# Variants of a minibinder against a phosphotransferase EIIB domain

The target was the phosphotransferase system EIIB component type 2/3 domain-containing protein.

Target sequence: MKQYNVLSVCGSGTVTSSMVAEKLREALEEKGYRITTTEARPTEALQLAQGGTFDFITYTSPLPEGDYGVPVVNAIGFLTGFGDEEFLEEIDGVLAELDKQ

Starting sequence of the 92-residue minibinder: GPFAGLPGRERRIAIYFAIGLRGLRILSFIFQDMLANPDFTLADFDEVERSARDVLANPLTKYPELSRAQRDTLTFLFETNIRRARRRLQNR

The predicted pose of the binder on its target:
Amino acid sequence: MKQYNVLSVCGSGTVTSSMVAEKLREALEEKGYRITTTEARPTEALQLAQGGTFDFITYTSPLPEGDYGVPVVNAIGFLTGFGDEEFLEEIDGVLAELDKQ
Amino acid sequence: GPFAGLPGRERRIAIYFAIGLRGLRILSFIFQDMLANPDFTLADFDEVERSARDVLANPLTKYPELSRAQRDTLTFLFETNIRRARRRLQNR
């Protein structure tokens, strides 16, 4: 089973990031993927991403400007349920690109 | 569940409205979480508001059977969420 490391970012670093991580884990497990998630605040995200251990980032609060080196994906629509399909299509594209590498 | 006694079409409409209400409660929670970040700015809020508005427009188009009153309620609650969050940010 293919496994990916995800950085899940929200304003508090603990609340909506954990909700996204759990909902994303469930959705990706249905597709045969496993994820490991780390939660963070936006001010921590650039340094953590530059550490080189994450495959992509999700956020429910805006990220500071910078070169994260991996795809960043807005998860507000996913968490509210208003944009689940659009979010998961974007994630499918990210995973497809990662699988080429 | 709470919709068991309704005719099929009326039941579907009630479920759609309930989904909308739930999403707006989660959006309010997301705003509260964003405000926990002391570096969150009015410019950041404007970006989030635009994104949230685009996302809200999607369920309103997906549920064409909602009544005018139901649509007005969802829109009112959305705008109330935006106004309250913006006011809290401005009053930091």

All structures and effects on binding described here were computed, and none was measured in an experiment.

## The helices facing target residues 74 to 82

The first variant carried G23→L in helix 1 of the binder, where the glycine lay just within reach of the target's T80 and F82. I'd call this mutation a heavy loser for predicted binding, and the starting design remained the parent sequence. With leucine there, the binder could not be placed reliably on the target. My inference is that glycine allowed a close approach that a side chain disturbed.

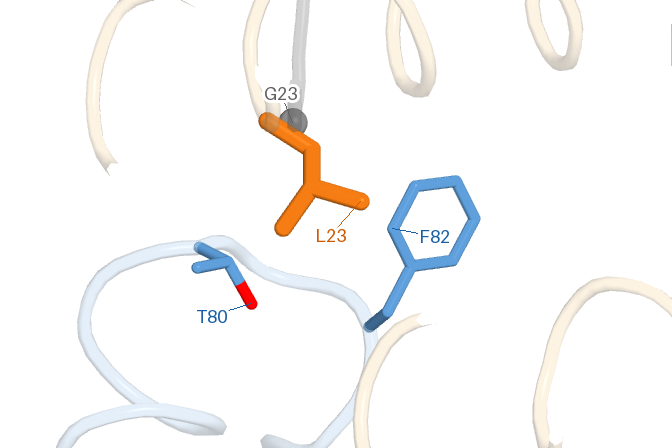
G23→L beside target T80 and F82, with the old side chain in gray, the new one in orange and the target's residues in blue. The close-ups each come from a single predicted structure, whose polar contacts are dashed; the description keeps to bonds found in a majority of the models.

In helix 2, S51→L replaced a serine that hydrogen-bonded to target N74. What this did to modelled binding was weaken it, so serine stayed. The leucine only grazed target N74 and I76, and a new contact between binder D39 and target T43 did not compensate. The variant seems to have given up a hydrogen bond for very little hydrophobic burial.

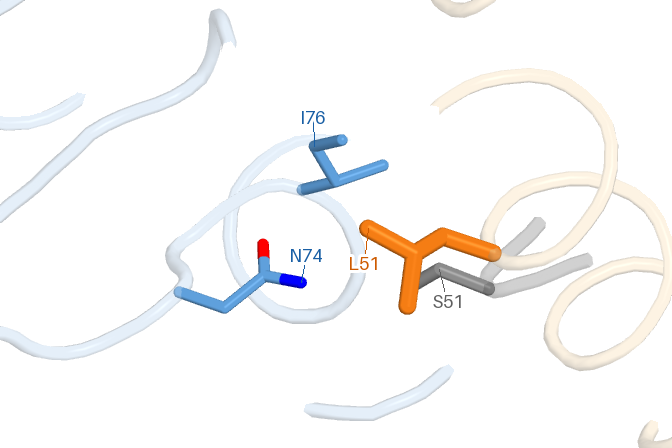
S51→L with target residues N74 and I76.

## The end of helix 1 and the target's loops

M34→N changed a binder methionine that rested against target S61 and I76. The takeaway here was that predicted binding improved greatly, and the variant became the parent sequence. The asparagine still lay against target S61, but now hydrogen-bonded to it and to the backbone of target T60. A short amide can pair with the exposed polar groups of a loop far better than methionine can, which probably explains the gain.

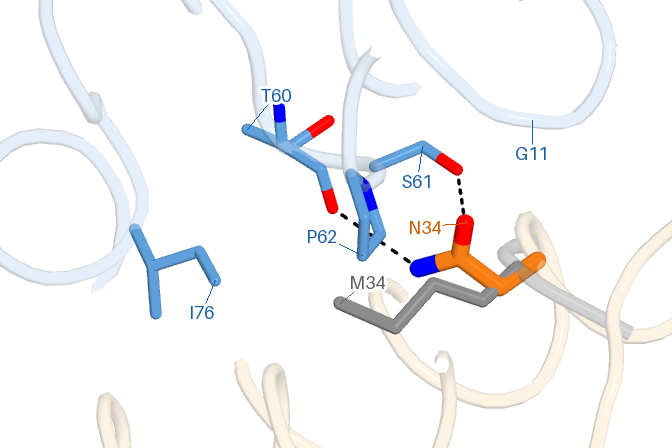
M34→N among target residues G11, T60, S61, P62 and I76.

Next door, D33→V replaced an aspartate that touched target C10 and T16 and hydrogen-bonded to the backbone of G11 and S12 and the side chains of S12 and T16. I noted a much worse computed affinity for this variant, and it was dropped. Valine made contact with target G11, S12, V15 and T16 but kept none of those hydrogen bonds, although binder N37 gained one to the G11 backbone. Filling this polar site with hydrocarbon probably left its amides and hydroxyls short of partners.

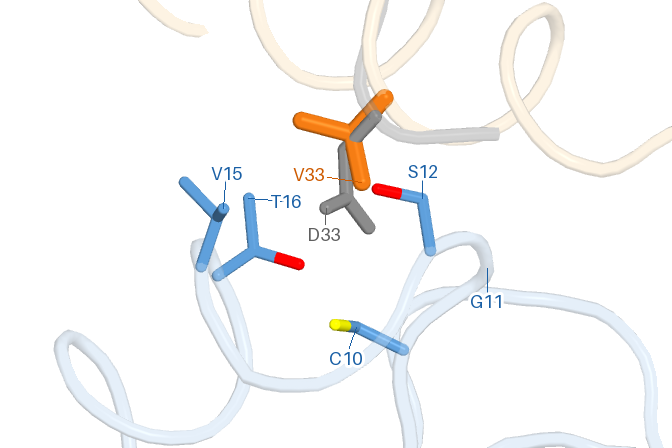
D33→V with target residues C10, G11, S12, V15 and T16.

## Along helix 1

I19→V shortened a binder isoleucine that only brushed target F82. Looking at this mutation, the predicted verdict on binding was neutral, and the parent sequence was unchanged. Valine brushed F82 just as lightly, so the missing carbon had apparently contributed little. A salt bridge appeared between binder K62 and target E86, with no evident benefit.

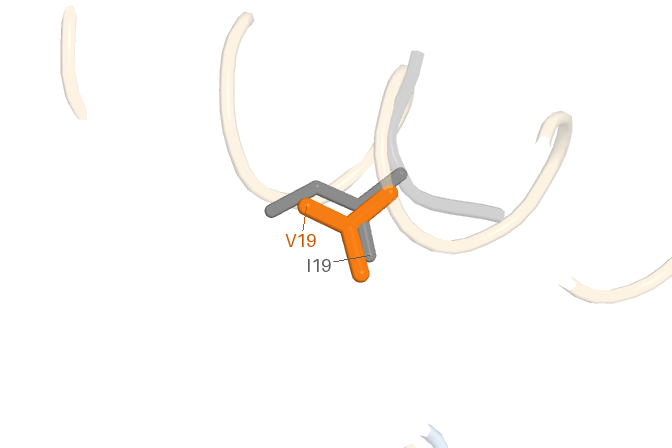
I19→V on the binder, with no target residue near enough to be drawn.

L27→Y put an aromatic ring in place of a leucine that, in this parent sequence, made only glancing contact with target I76 and T80. Incorporating it was predicted to reduce affinity sharply, and leucine was retained. The tyrosine actually made fuller contact with both residues, so the contacts alone do not explain the loss. Its rigid ring or its hydroxyl may have been costly to accommodate against the target's helix.

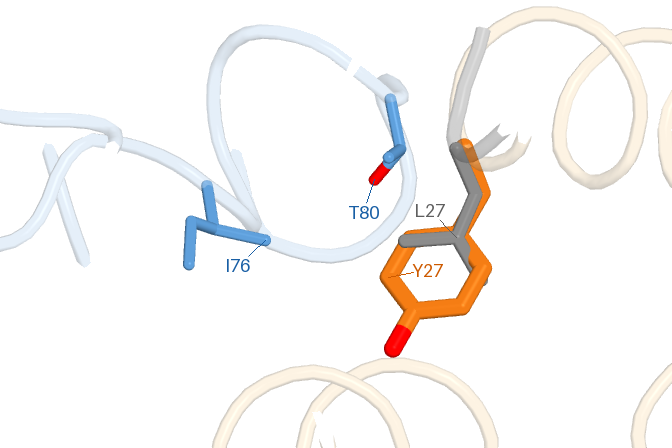
L27→Y beside target I76 and T80.

D33→G removed the side chain that hydrogen-bonded to target G11, S12 and T16. I'd count this one a severe loser for modelled binding, and the aspartate stayed. No trustworthy arrangement of the complex emerged. Taken with the valine variant, this suggested that the site needed a hydrogen-bonding side chain, though glycine may also have loosened the end of the helix.

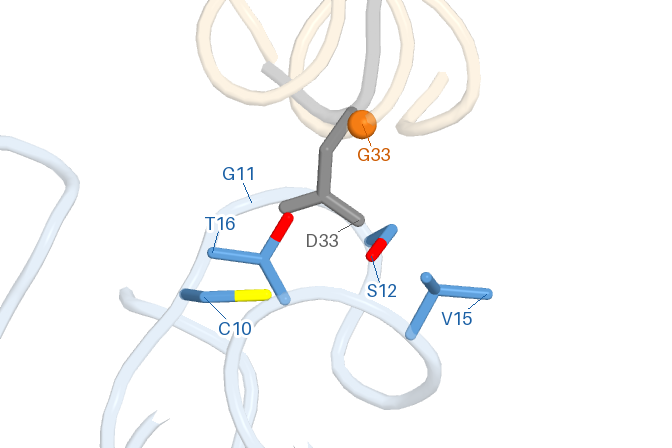
D33→G with target residues C10, G11, S12, V15 and T16.

## Around target F82

I19→N put a polar amide where the isoleucine skimmed target F82. Its effect on predicted binding was to strengthen it, and N19 joined N34 in the parent sequence. The asparagine settled against F82, as did binder Y16 and L60. Meanwhile binder V55 and P59 lost their contact with that ring, and binder N58 lost its hydrogen bond to target E86. Asparagine is not an obvious partner for phenylalanine, so I suspect the gain lay in this wider rearrangement more than in the amide itself.

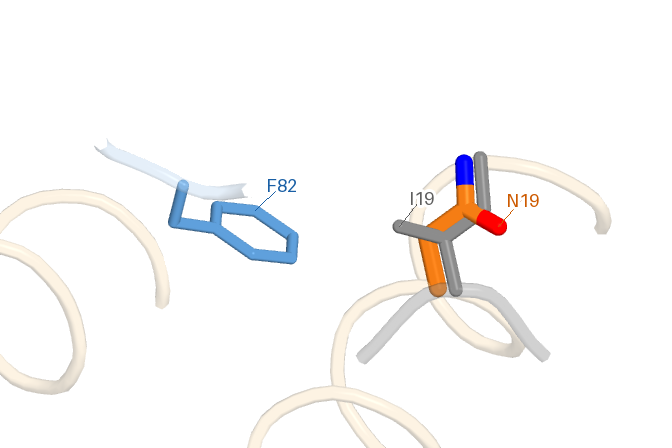
I19→N next to target F82.

In helix 2, P59→I replaced a proline that by then had no consistent contact with the target. The upshot was that computed binding improved, and I59 was carried forward. The isoleucine lay against target F82, while binder L27 and V55 gained contact with target T80, and binder S51 with target I76. In exchange, binder Y16 and N19 eased away from F82, and V55 from target G77. A hydrophobic side chain suits the phenyl ring, and removing a proline may also have let the helix sit more regularly along the target.

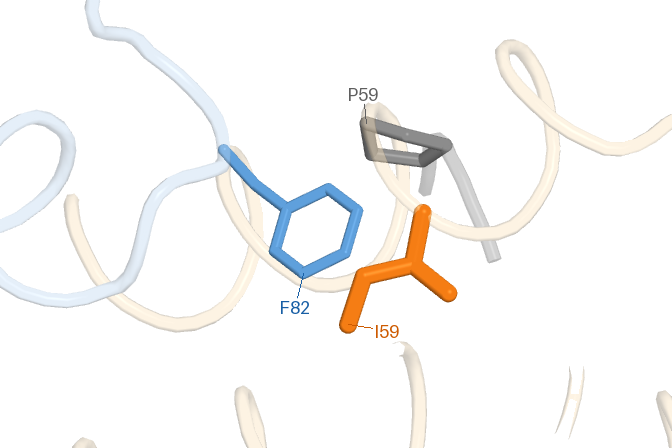
P59→I near target F82, with the old binder laid onto the new pose.

## The loop between the binder's helices

P38→Q changed a loop proline at the very edge of contact with target R41. I recorded the expected affinity as maintained, and the parent sequence kept its proline. The glutamine found no lasting partner on the target, which suggests that this position lay too far out to matter much.

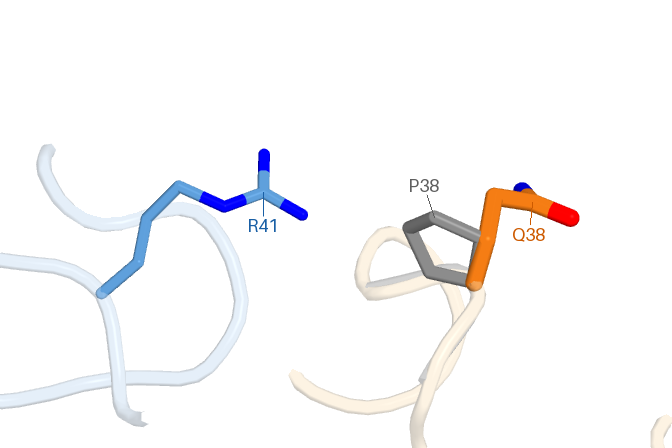
P38→Q with target residue R41.

## Helix 1 opposite target L79, T80 and F82

N19→I restored the original isoleucine where the asparagine, with I59 present, now made only faint contact with target F82. For this reversal the computed verdict on binding was neutral, so N19 stayed. The isoleucine leaned on F82, while binder N58 lost its packing against that residue. The earlier advantage of asparagine apparently depended on its surroundings, and may have faded once I59 engaged the ring.

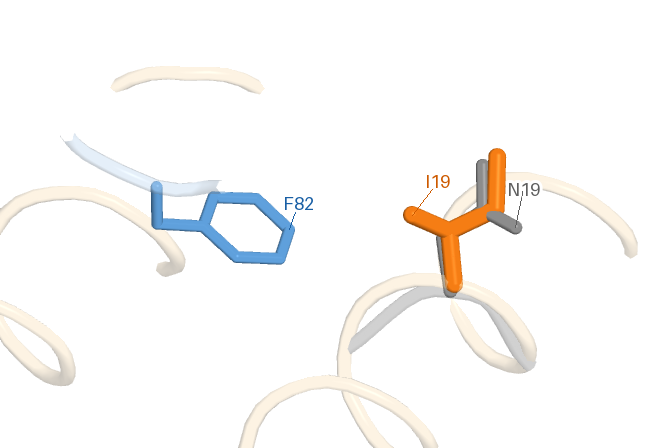
N19→I next to target F82.

G23→Y introduced a large aromatic side chain at the glycine that lightly touched target T80 and F82. Adding it lowered the predicted affinity, and glycine was kept. Tyrosine pressed against both residues, and binder A36 reached target S12, but binder I26, L27 and I30 lost contact with target L79, T80 and I76, respectively. The ring probably propped helix 1 away from the surface. Leucine had also been harmful here, and more so against its own parent sequence, so the penalty did not simply follow size.

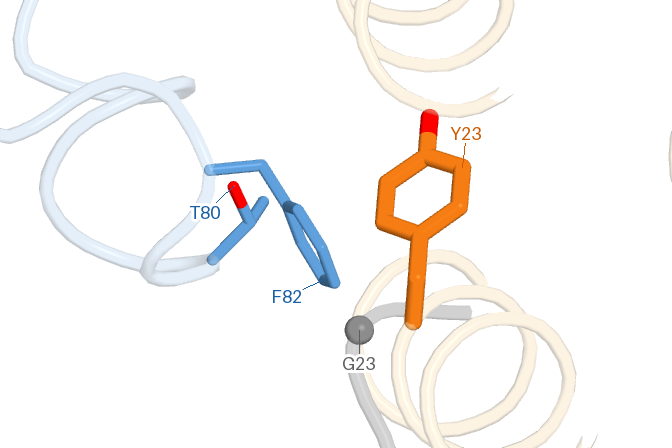
G23→Y beside target T80 and F82.

I26→M exchanged a branched side chain, nestled against target L79 and T80, for a longer and more flexible one. I'd call it neutral for predicted binding, and it was not adopted. Methionine preserved those contacts and also extended to target M19. Either hydrophobic residue seemed to cover this patch adequately, with little to gain from the extra reach.

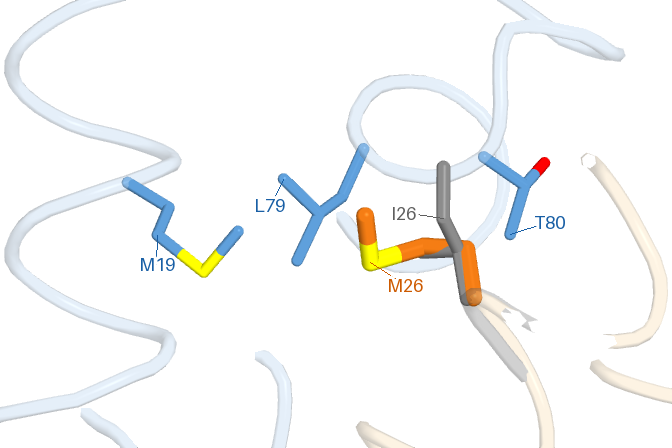
I26→M with target residues M19, L79 and T80.

## Helix 2 from target P62 to F82

E47→K reversed the charge of a binder glutamate that lay against target P62. What the reversal did to modelled binding was leave it about as it was, and glutamate stayed. Lysine rested on the same proline. Since proline is uncharged, the contact probably relied on the methylene groups that both side chains share.

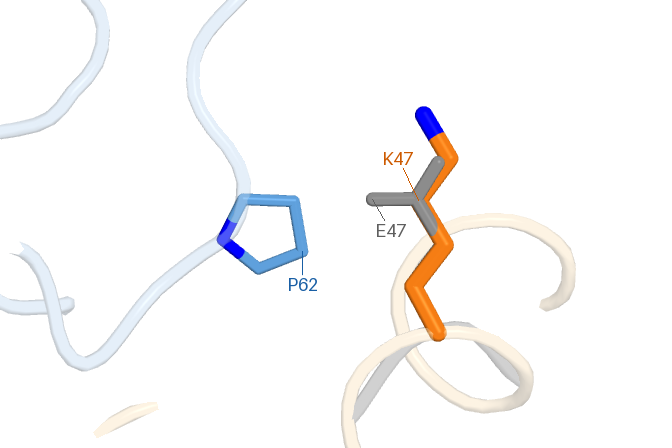
E47→K beside target P62.

K62→L replaced a binder lysine that ran alongside target F82. The takeaway was that predicted binding held steady, leaving the parent sequence as it stood. Leucine met the same ring, and presumably offered little that the aliphatic stem of lysine had not already supplied.

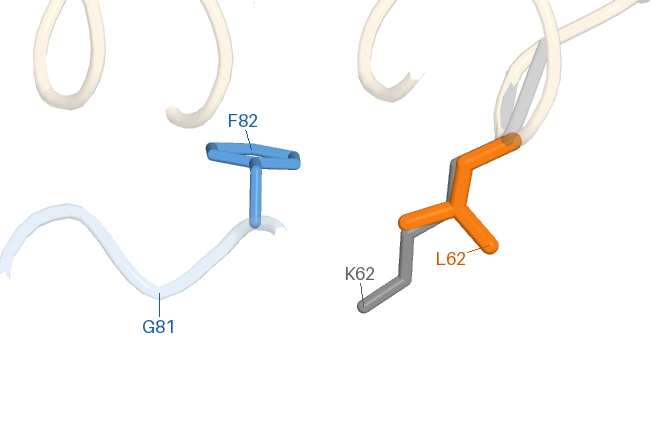
K62→L with target residues G81 and F82.

I59→M altered the isoleucine that had taken the place of proline against target F82. I logged the computed affinity as essentially unchanged, and isoleucine remained. Methionine kept the contact, and binder V55 also reached the ring. With isoleucine ahead of proline and methionine level with isoleucine, the position appeared to favor a helix-compatible hydrophobic residue without demanding an exact shape.

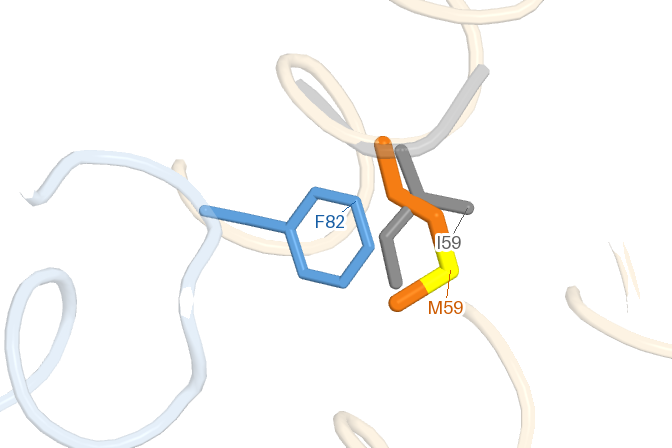
I59→M next to target F82.

## The target's loops at S12 and P62

D33→N swapped a carboxylate for an amide of similar shape, where the aspartate touched target C10 and hydrogen-bonded to G11, S12 and T16. Looking at this variant, the verdict on predicted binding was neutral, and the parent sequence kept aspartate. Asparagine held the same hydrogen-bond partners and added the backbone of target T14. Set beside the large losses with valine and glycine, this implied that a compact hydrogen-bonding group mattered more here than negative charge.

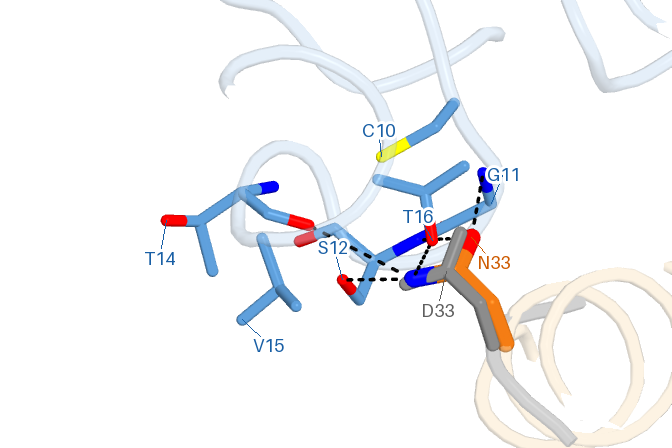
D33→N among target residues C10, G11, S12, T14, V15 and T16.

D44→L put a hydrophobic side chain in place of a helix 2 aspartate that abutted target P62. Incorporating it was not expected to alter affinity appreciably, and it was not carried forward. Leucine touched the same proline, and binder A36 gained contact with target S12. As at binder position 47, the contact seemed largely indifferent to side-chain chemistry.

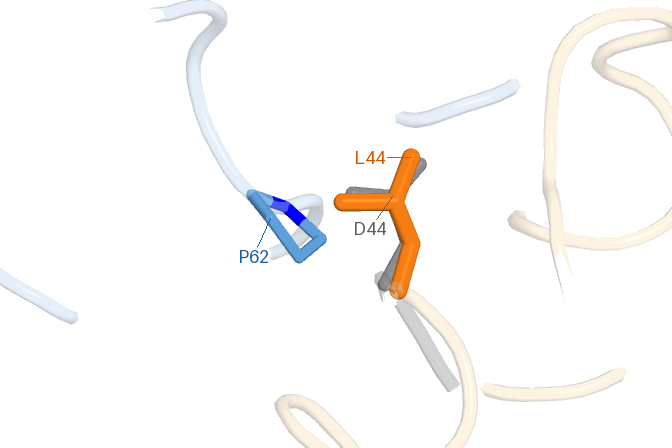
D44→L beside target P62.

## The interface as a whole

The best design of the series carried I19→N + M34→N + P59→I. Its predicted binding was far better than that of the starting design, and its interface was modelled with confidence.

Final sequence: GPFAGLPGRERRIAIYFANGLRGLRILSFIFQDNLANPDFTLADFDEVERSARDVLANILTKYPELSRAQRDTLTFLFETNIRRARRRLQNR

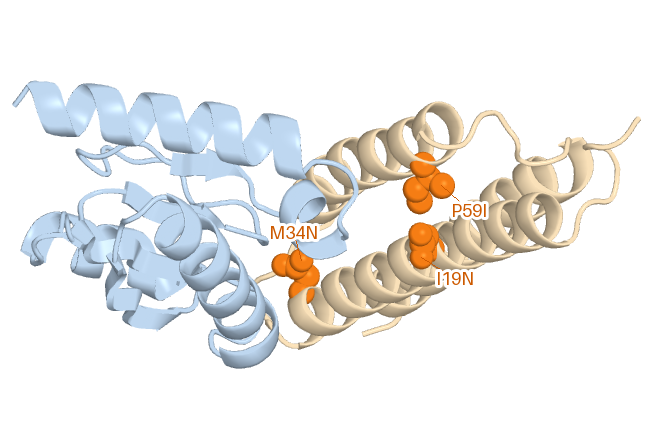
The final complex, with the target in pale blue, the binder in pale orange and the side chains that differ from the start as orange spheres.

The predictions favored a binder that meets the target's loops with short polar side chains. Binder position 33 needed aspartate or asparagine to hydrogen-bond with target G11, S12 and T16, and asparagine at 34, bonded to target T60 and S61, gave the largest gain. At binder position 51, serine bonded to target N74 was preferred over leucine.

Along the target's I76, L79 and T80, the favored surface was hydrophobic, supplied by binder I26, L27, I30 and V55, although the last two were never varied. Target F82 was well served by isoleucine or methionine at binder position 59, with binder N58, K62 and Y63 around it. Binder positions 26, 38, 44, 47 and 62 tolerated the mutations tried, and position 19 accepted asparagine or isoleucine once I59 was present.

In the binder, the predictions argued against valine or glycine at 33, proline at 59, tyrosine at 27 and bulky replacements for G23. At both 23 and 27, a tyrosine touched more of the target and still lowered predicted binding, so that face of helix 1 was better left with its glycine and leucine.